# Editing an antibody against a beta-lactamase hydrolase-like protein

The surface that this antibody covered combined an exposed loop with neighbouring helices, its greasy side chains bordered by charged and polar ones. It belonged to the target, a beta-lactamase hydrolase-like protein phosphatase-like domain-containing protein, possibly represented here by just one domain. All structures and binding effects below were computed, and none was measured.

Target sequence: MFRTLDDGLLVSPQITTADVAEAARLGVKLIINNRPEGEEPGQPSGDEIAAAAAGHGIAYVAIPVTHAGFSMPQLDATIDAIAAAQGPILAYCRSGTRSTLLWALARAKQGDAPDDLAGKAAEAGYDLSPIRVMLDSLSAR

Starting antibody Fv: VH: EVQLQQSGAELVKPGASVKLSCTSSGFTNTLYLMQWVKQRPEEGLEWIGRILHDNGKTKYDPKFQGKATITVDTSSNTAYLQLNSLTSEDTALYYCTRIKVGDDTLLDYWGQGTLVTVSA VL: DIQMTQSPASLSASVGETVTITCRASGNIKKALSWFQQKQGKSPQLLVYSASKLADGVPSRFSGSGSGTQYSLKINSLQPEDFGTYYCQHNYSKVSTFGGGTKLEIK

The two are predicted to dock like this:
């Protein structure tokens, strides 16, 4: 189930190759995989999703996020991926939570207001309160 | 397990300055904030300020503006608190804390505290 | 600046009782509130963050609640190890503030 997080950006729990076909129908041009490989038995591999994306002309990038937390390279890679996208984006992890948190951190680093980010996340069903102090620290001085 | 090791106790005269240190055990490449907290004897906790480790951006409680300066050395995983123009009101236990945010859990770690005694 | 008013300042209770500690913020802090326990001679330890989320390893007899300007920490079935001082702290926006603390004594 794809949830709208921002204009041109969808977030989802783990996707399947059938979901990639649906993303293509919706005009998605980039898939961002935020899920580390092998988190669960039966998890579709990133290579499997990437191959399905390529078959539909959808670009693919992996920016895995583990329980170790978030890093500046992950934020920068997310900023770069969003800037380079040639159309709508679908980001996913296990539940969509990590994808949403990473997006919020990346946008805060670019100066977006934490209150606006929290509102967008809440509309998609995600809670930014655990990272609020970091959003406030990353956004405009 | 993350541990925060703070520098040793300080005995200083009024008008002097001190610089306290707080070193995180273990190396990490994740985003975190370091904070400093004051606790005078038999009193509650007072937030001094915080610093974002990666870029050195700081925020202070207004009453510590000019009194406290927080810095970080990213290569040694060490945060510093400098206190200027010390008075008896600065006699307190000073804690460093570290906030590292994860996808499901906010982690909060505290150092053991550094006692600063300002003796006339 | 948002100030935190914590009550009561001190509290005595028996083992097995349920106690509630409250914090009021002078402005909406949008659940950006943490609770800490400090035992005599030790550093504070996190109990609750984001108003209601338990930190790892914290017994389920602790619970936090609240929104807006009103927040509470509840300790069910009080145990002898719960003795100490409790603080709330907001982390809303760029400045943080602690409540004045609540000393909890076990009879």
């Amino acid at each position: 189930m794809f949830r709208t997080l921002d204009d041109g950006l969808l977030v989802s729990p783990q996707i399947t190759t059938a979901d990639v076909a649906e993303a293509a129908r919706l005009g998605v041009k980039l898939i961002i995989n935020n899920r580390p490989e092998g988190e669960e038995p039966g998890q579709p591999s990133g290579d499997e999703i990437a191959a399905a994306a390529a078959g539909h002309g959808i670009a693919y990038v992996a920016i895995p996020v583990t329980h170790a937390g978030f890093s500046m390279p992950q934020l920068d890679a997310t900023i770069d991926a969003i800037a380079a996208a040639q159309g709508p984006i679908l980001a996913y992890c296990r539940s969509g939570t990590r994808s949403t948190l990473l997006w919020a951190l990346a946008r805060a680093k670019q100066g977006d207001a934490p209150d606006d980010l929290a509102g967008k996340a809440a509309e998609a069903g995600y809670d930014l309160s655990p990272i609020r102090v970091m959003l406030d620290s990353l956004s405009a001085r | 397990e993350v541990q925060l090791q703070q520098s040793g106790a300080e005995l200083v005269k009024p008008g002097a300055s001190v610089k306290l240190s707080c070193t995180s055990s273990g190396f990490t490449n994740t985003l975190y904030l370091m904070q400093w907290v004051k606790q005078r004897p038999e009193e509650g906790l007072e937030w001094i300020g915080r610093i974002l480790h990666d870029n050195g951006k700081t925020k202070y409680d207004p009453k510590f503006q000019g009194k406290a300066t927080i810095t970080v050395d990213t290569s040694s995983n060490t945060a510093y608190l400098q206190l200027n123009s010390l008075t008896s009101e600065d006699t307190a236990l000073y804690y460093c804390t570290r906030i590292k945010v994860g996808d499901d859990t906010l982690l909060d770690y505290w150092g053991q505290g550094t006692l600063v005694t300002v003796s006339a | 600046d948002i100030q935190m008013t914590q009550s009561p300042a001190s509290l005595s209770a028996s083992v097995g009782e349920t106690v509630t500690i409250t914090c009021r913020a002078s402005g909406n802090i949008k659940k950006a509130l943490s609770w800490f326990q400090q035992k005599q001679g030790k550093s504070p330890q996190l109990l609750v963050y984001s108003a209601s989320k338990l930190a790892d390893g914290v017994p389920s007899r602790f619970s936090g609640s609240g929104s807006g300007t009103q927040y509470s920490l509840k300790i069910n079935s009080l145990q002898p190890e719960d003795f100490g001082t409790y603080y709330c702290q907001h982390n809303y926006s760029k400045v943080s503030t602690f409540g004045g603390g609540t000393k909890l004594e076990i009879k």

Binder residues carry the label HC (heavy chain) or LC (light chain), and unlabelled residues are the target's. Numbering runs sequentially along each chain. Each round was compared with the current lead, the best design up to that point.

## Round 1: arginine in place of LC Lys53

LC Lys53, in CDR-L2, formed a salt bridge with Asp127. The predicted consequence of arginine there was preserved binding, so the starting design remained the lead.

Arginine kept the bridge and also lay against Pro130, while HC Arg50 gained a hydrogen bond to Ser137. Either positive side chain apparently served this acidic partner.

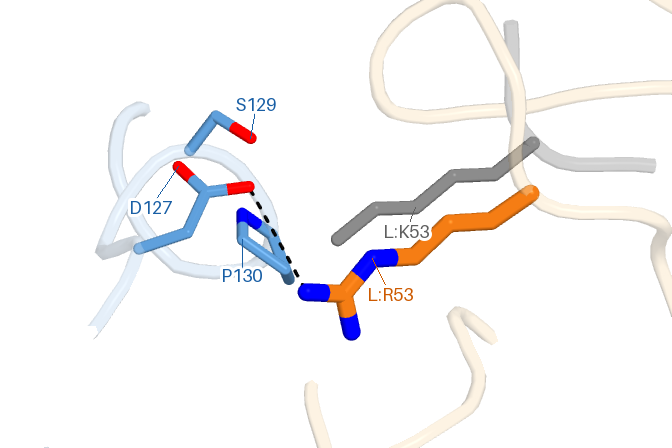
Arginine in place of LC Lys53, near Asp127, Ser129 and Pro130, with the old side chain gray, the new one orange and target residues blue. The close-ups each come from a single predicted structure, whose polar contacts are dashed; the description keeps to bonds found in a majority of the models.

## Round 2: valine in place of HC Thr30, proline in place of LC Lys94

HC Thr30, in CDR-H1, rested on Gly69 and Phe70, and LC Lys94, in CDR-L3, grazed Ala140 and Arg141. In the presence of both edits, predicted binding appeared enhanced, and the pair was carried forward.

Valine touched only Gly69, proline brushed Asp136, and LC Lys30 lost its salt bridge to Asp115. These contacts did not explain the gain. Removing a positive charge near Arg141, or stiffening CDR-L3, may have helped.

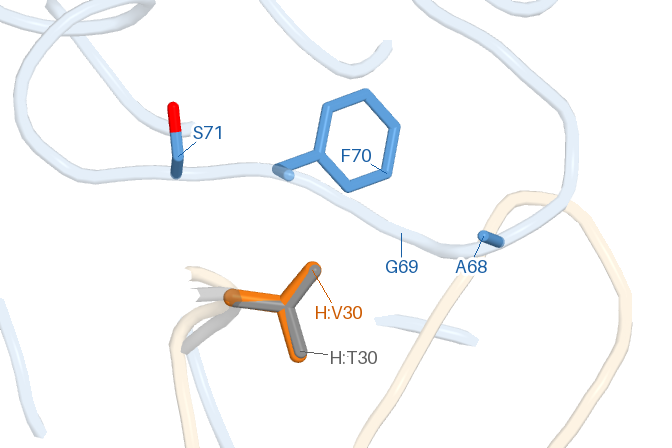
Valine in place of HC Thr30, beside Ala68, Gly69, Phe70 and Ser71.

## Round 3: isoleucine in place of HC Val101, histidine in place of HC Asp103

In CDR-H3, HC Val101 nestled against Ile131 and Met134, while HC Asp103 hydrogen-bonded to His67 and touched Arg98. Together, the edits tended to leave modelled binding alone, and neither was kept.

Isoleucine additionally reached Phe70. Histidine lay against His67 and Arg98 without the hydrogen bond, so a gain and a loss may have cancelled.

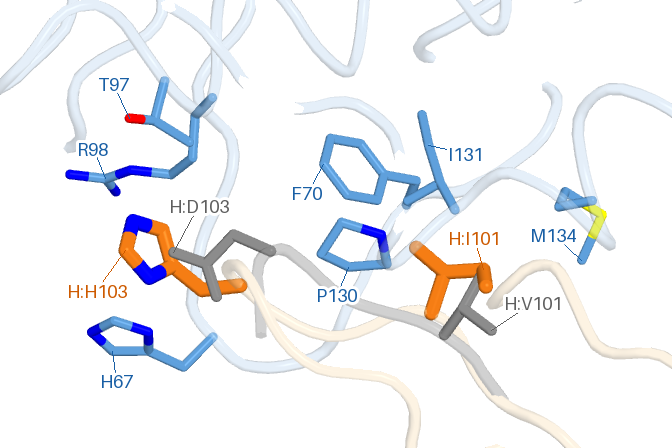
Isoleucine in place of HC Val101 and histidine in place of HC Asp103, among His67, Phe70, Arg98, Ile131 and Met134.

## Round 4: tryptophan in place of HC Val101

HC Val101 still sat against Ile131 and Met134. The tryptophan variant seemed, by prediction, to bind less strongly than the current lead and was dropped.

The ring reached Phe70, Thr97, Arg98, Leu101, Pro130 and Ile131, but both it and HC Leu52 lost touch with Met134. Despite its wider reach, tryptophan was probably too bulky for a site that accepted valine or isoleucine.

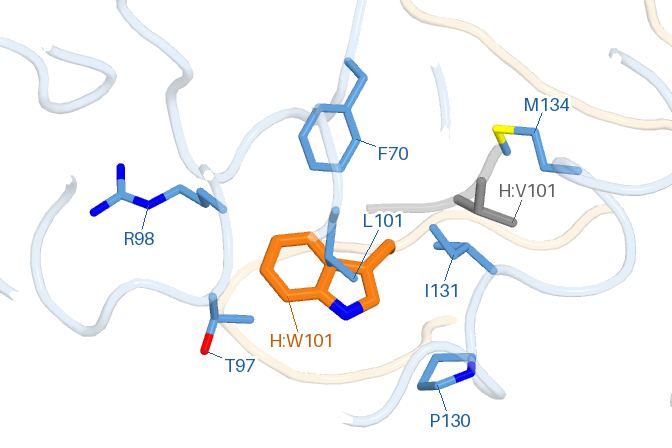
Tryptophan in place of HC Val101, among Phe70, Thr97, Arg98, Leu101, Pro130, Ile131 and Met134.

## Round 5: alanine in place of HC Val30, tryptophan in place of HC Leu31

HC Val30 touched Gly69. HC Leu31 made a backbone-to-backbone hydrogen bond with Phe70 and fitted among Phe70, Ser71, Met72, Leu75 and Met134. Modelling the pair suggested far poorer binding, and it was discarded.

No reliable bound arrangement emerged, so new contacts could not be read. Tryptophan plausibly overfilled the leucine's niche, although alanine may have contributed.

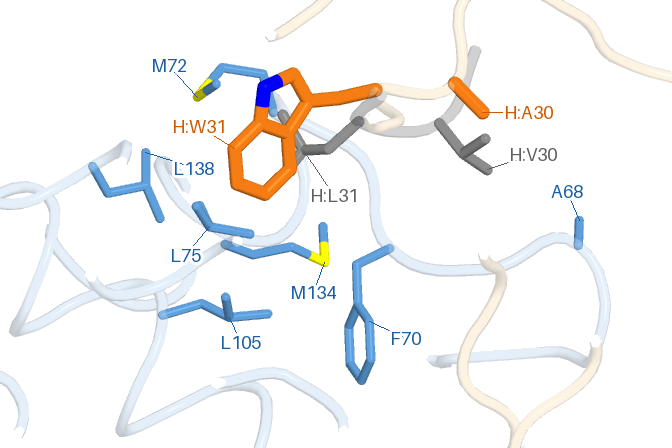
Tryptophan in place of HC Leu31 and alanine in place of HC Val30, with Ala68, Phe70, Met72, Leu75 and Met134.

## Round 6: serine in place of HC Asn29, phenylalanine in place of HC Leu33 and HC Leu52

HC Asn29 skimmed Ser71, and HC Leu33 lay on Val133 and Met134. HC Leu52, in CDR-H2, covered Met134, Ser137 and Leu138. The predicted hold on the target became much looser, and the lead stood.

Serine still skimmed Ser71. HC Phe33 added Ser137, HC Phe52 retained only Met134, and HC Val101 lost Met134. Two rings may have crowded this helix, an effect that new CDR-H3 polar contacts with Arg94, Ser95 and Thr97 did not offset.

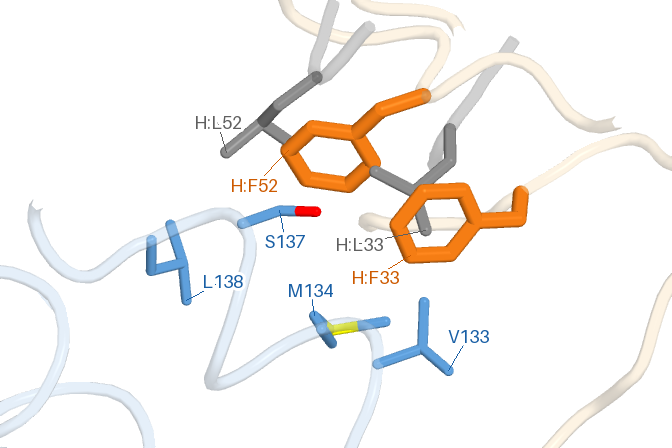
Phenylalanine in place of HC Leu33 and HC Leu52, facing Val133, Met134, Ser137 and Leu138.

## Round 7: glutamate in place of HC Leu33, arginine in place of LC Ser93

HC Leu33 covered Val133 and Met134, while LC Ser93 had only slight contact with Asp136. The computed consequence was greatly weakened binding, so both edits were rejected.

Glutamate kept the leucine's neighbours and hydrogen-bonded to Ser137, and arginine merely grazed Asp115 and Asp136. HC Asp103 gained bonds to Arg94 and Ser95, but HC Leu31 lost Ser71, Met72 and Leu75. Burying a charge against greasy residues was a likely cost, though it was not tested alone.

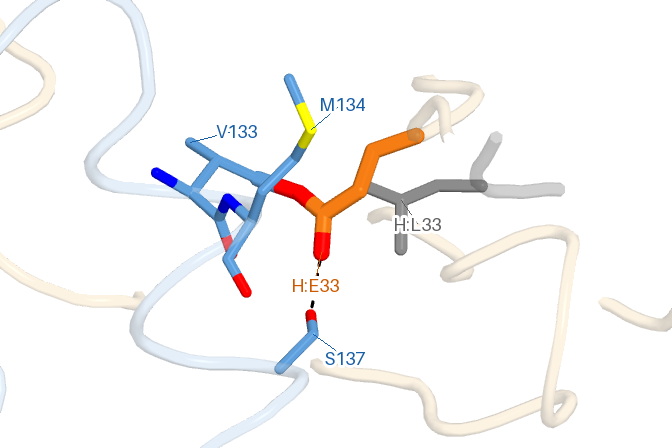
Glutamate in place of HC Leu33, facing Val133, Met134 and Ser137.

## Round 8: isoleucine in place of HC Leu31, arginine in place of LC Asn91, tryptophan in place of LC Tyr92

HC Leu31 occupied its niche beside Phe70. In CDR-L3, LC Asn91 brushed Val133 and LC Tyr92 leaned on Arg132. With these edits present, predicted binding appeared diminished, and none was kept.

Isoleucine reproduced the leucine's contacts, tryptophan added a backbone hydrogen bond with Arg132, and HC Leu52 lost Met134. The new arginine sat near Val133 and the like-charged Arg132, perhaps unfavorably, but the contacts identified no clear cause.

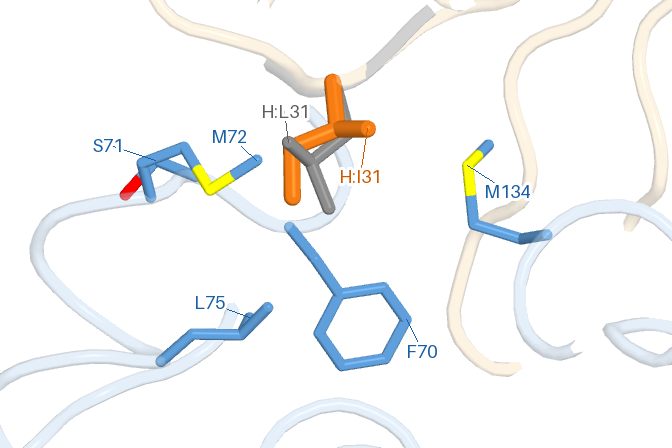
Isoleucine in place of HC Leu31, among Phe70, Ser71, Met72, Leu75 and Met134.

## Round 9: tryptophan in place of HC Asp54, histidine in place of LC Pro94

HC Asp54, in CDR-H2, touched Met72, and LC Pro94 grazed Asp136. This pair tended to leave predicted binding where it was, and the lead did not change.

Tryptophan spread over Met72, Met134, Ser137 and Leu138, histidine met Ala140, and the light chain gained contacts elsewhere. However, HC Leu33 lost Val133 and Met134, and HC Leu52 lost Met134. The ring may simply have displaced existing packing.

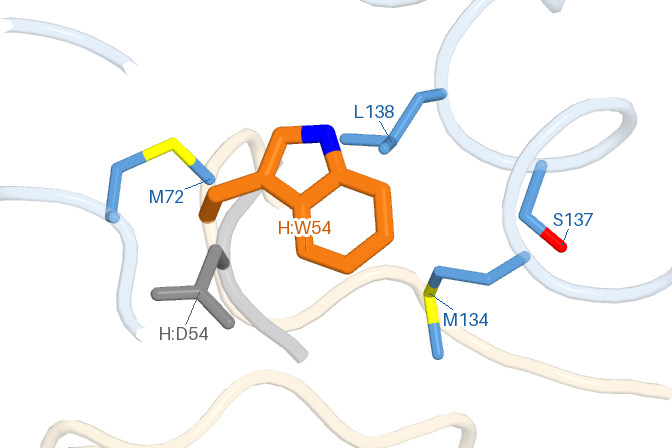
Tryptophan in place of HC Asp54, over Met72, Met134, Ser137 and Leu138.

## Round 10: serine in place of HC Gly102, valine in place of HC Asp108

In CDR-H3, HC Gly102 lightly touched Gly69, Phe70, Leu101 and Ile131, whereas HC Asp108 had no lasting target contact. The variant seemed to bind more strongly in the model and became the current lead.

Serine hydrogen-bonded to the backbone of His67, while valine stayed off the target. LC Lys30 regained Asp115, and HC Leu52 lost Met134. The serine's bond offered a plausible explanation, but valine could have acted through loop shape.

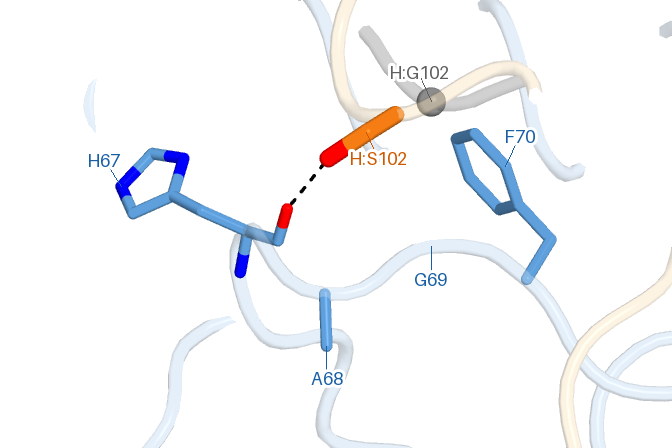
Serine in place of HC Gly102, beside His67, Ala68, Gly69 and Phe70.

## Round 11: phenylalanine in place of HC Tyr32, glutamine in place of HC Asp54 and HC Lys100

HC Tyr32 grazed Met134, HC Asp54 touched Met72, and HC Lys100 hydrogen-bonded to the backbone of Ala68. Modelling these edits suggested better binding, and all were carried forward.

Only light contacts remained: HC Phe32 with Met134, HC Gln54 with Met72, and HC Gln100 with Ala68 and Met134. These did not account for the gain. Shedding two charges and a hydroxyl may have lowered the cost of stripping away water beside a greasy surface.

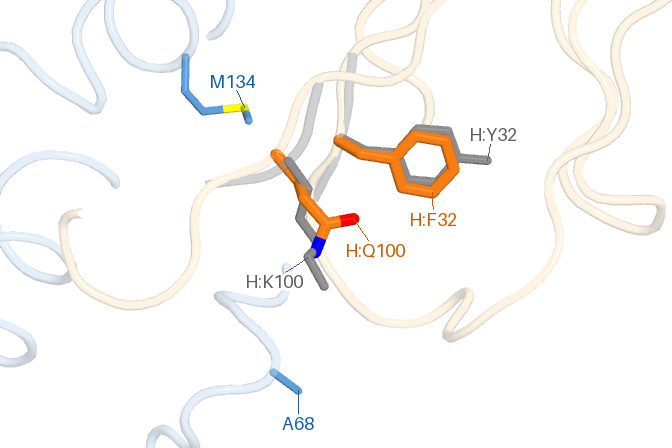
Glutamine in place of HC Lys100 and phenylalanine in place of HC Tyr32, near Ala68 and Met134.

## Round 12: histidine in place of LC Asn91

LC Asn91 now rested against Val133. With histidine, the predicted hold was neither tighter nor looser, so asparagine stayed.

Histidine made the same contact, and HC Val101 picked up Phe70. The position apparently had room for a modest, largely uncharged ring.

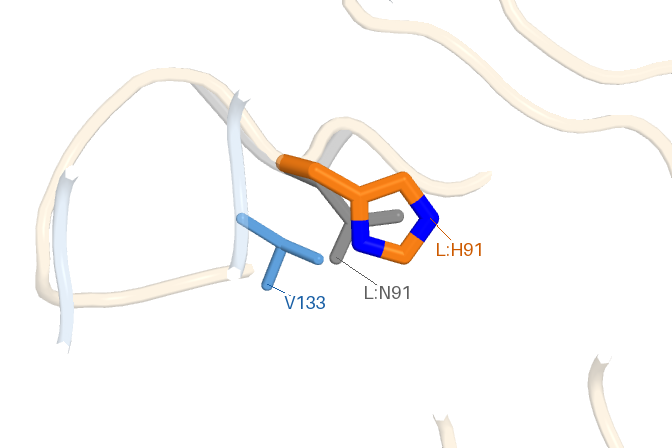
Histidine in place of LC Asn91, next to Val133.

## Round 13: valine in place of HC Leu33

HC Leu33 still lay on Val133 and Met134. The predicted consequence of valine was strengthened binding, and this variant became the current lead.

Valine touched only Val133. HC Val101 gained Phe70 and Met134, while HC Leu31 exchanged Ser71 and Met134 for Leu105. A smaller nonpolar side chain probably let its neighbours settle, consistent with the losses in variants carrying phenylalanine or glutamate here.

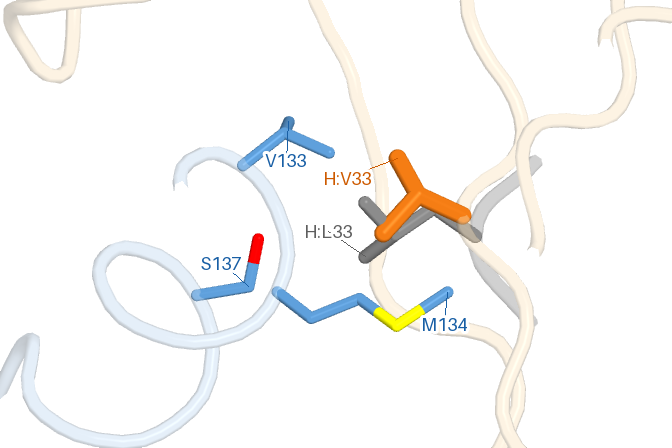
Valine in place of HC Leu33, facing Val133, Met134 and Ser137.

## Round 14: threonine in place of HC Val30

HC Val30 by now lay along Ala68, Gly69 and Phe70. With the original threonine restored, computed binding appeared unaffected, and valine was retained.

The similarly shaped threonine made the same contacts, although HC Phe27 lost Ala68. This hinted that LC Pro94 had mattered more in round 2, but the surrounding sequence had since changed.

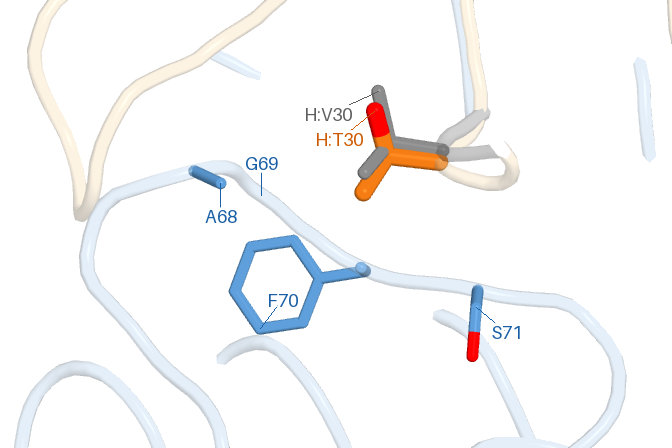
Threonine in place of HC Val30, beside Ala68, Gly69, Phe70 and Ser71.

## The resulting design and the target's preferences

The best design came from round 13. It carried HC Val30, HC Phe32, HC Val33, HC Gln54, HC Gln100, HC Ser102, HC Val108 and LC Pro94. It was predicted to bind far better than the start, with a confidently modelled interface.

Final sequence: VH: EVQLQQSGAELVKPGASVKLSCTSSGFTNVLFVMQWVKQRPEEGLEWIGRILHQNGKTKYDPKFQGKATITVDTSSNTAYLQLNSLTSEDTALYYCTRIQVSDDTLLVYWGQGTLVTVSA VL: DIQMTQSPASLSASVGETVTITCRASGNIKKALSWFQQKQGKSPQLLVYSASKLADGVPSRFSGSGSGTQYSLKINSLQPEDFGTYYCQHNYSPVSTFGGGTKLEIK

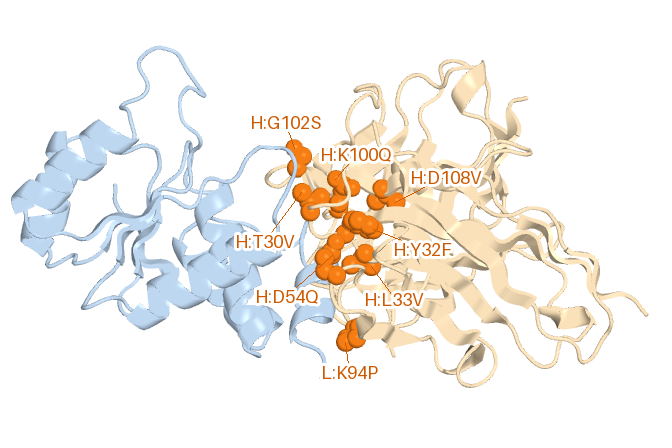
The whole final complex, with the target pale blue, the binder pale orange and side chains that differ from the start as orange spheres.

The predictions favored modest aliphatic side chains at the centre. HC Leu31 sat against Phe70, Met72, Leu75 and Leu105, with its backbone bonded to Phe70. HC Val101 covered Phe70, Pro130, Ile131 and Met134, HC Val33 met Val133, and HC Leu52 met Ser137 and Leu138. Nearby, HC position 30 accepted valine or threonine, and neutral glutamines at HC positions 54 and 100 belonged to a favored combination.

Around this core, the favored design supplied matched polar partners. HC Ser102 and HC Asp103 bonded to His67, with the aspartate also bridging to Arg98. HC Arg50 bonded to Ser137, LC Ser50 to Ser129, and LC Tyr92 to Asp115 and Arg132. Either lysine or arginine at LC position 53 paired with Asp127.

The predictions disfavored tryptophan at HC position 101. On the less certain evidence of combined edits, they also argued against large rings at HC positions 31, 33 and 52, a negative charge at HC position 33, and arginine at LC position 91. Overall, they favored a close, uncharged fit around Phe70, Val133 and Met134 over added bulk.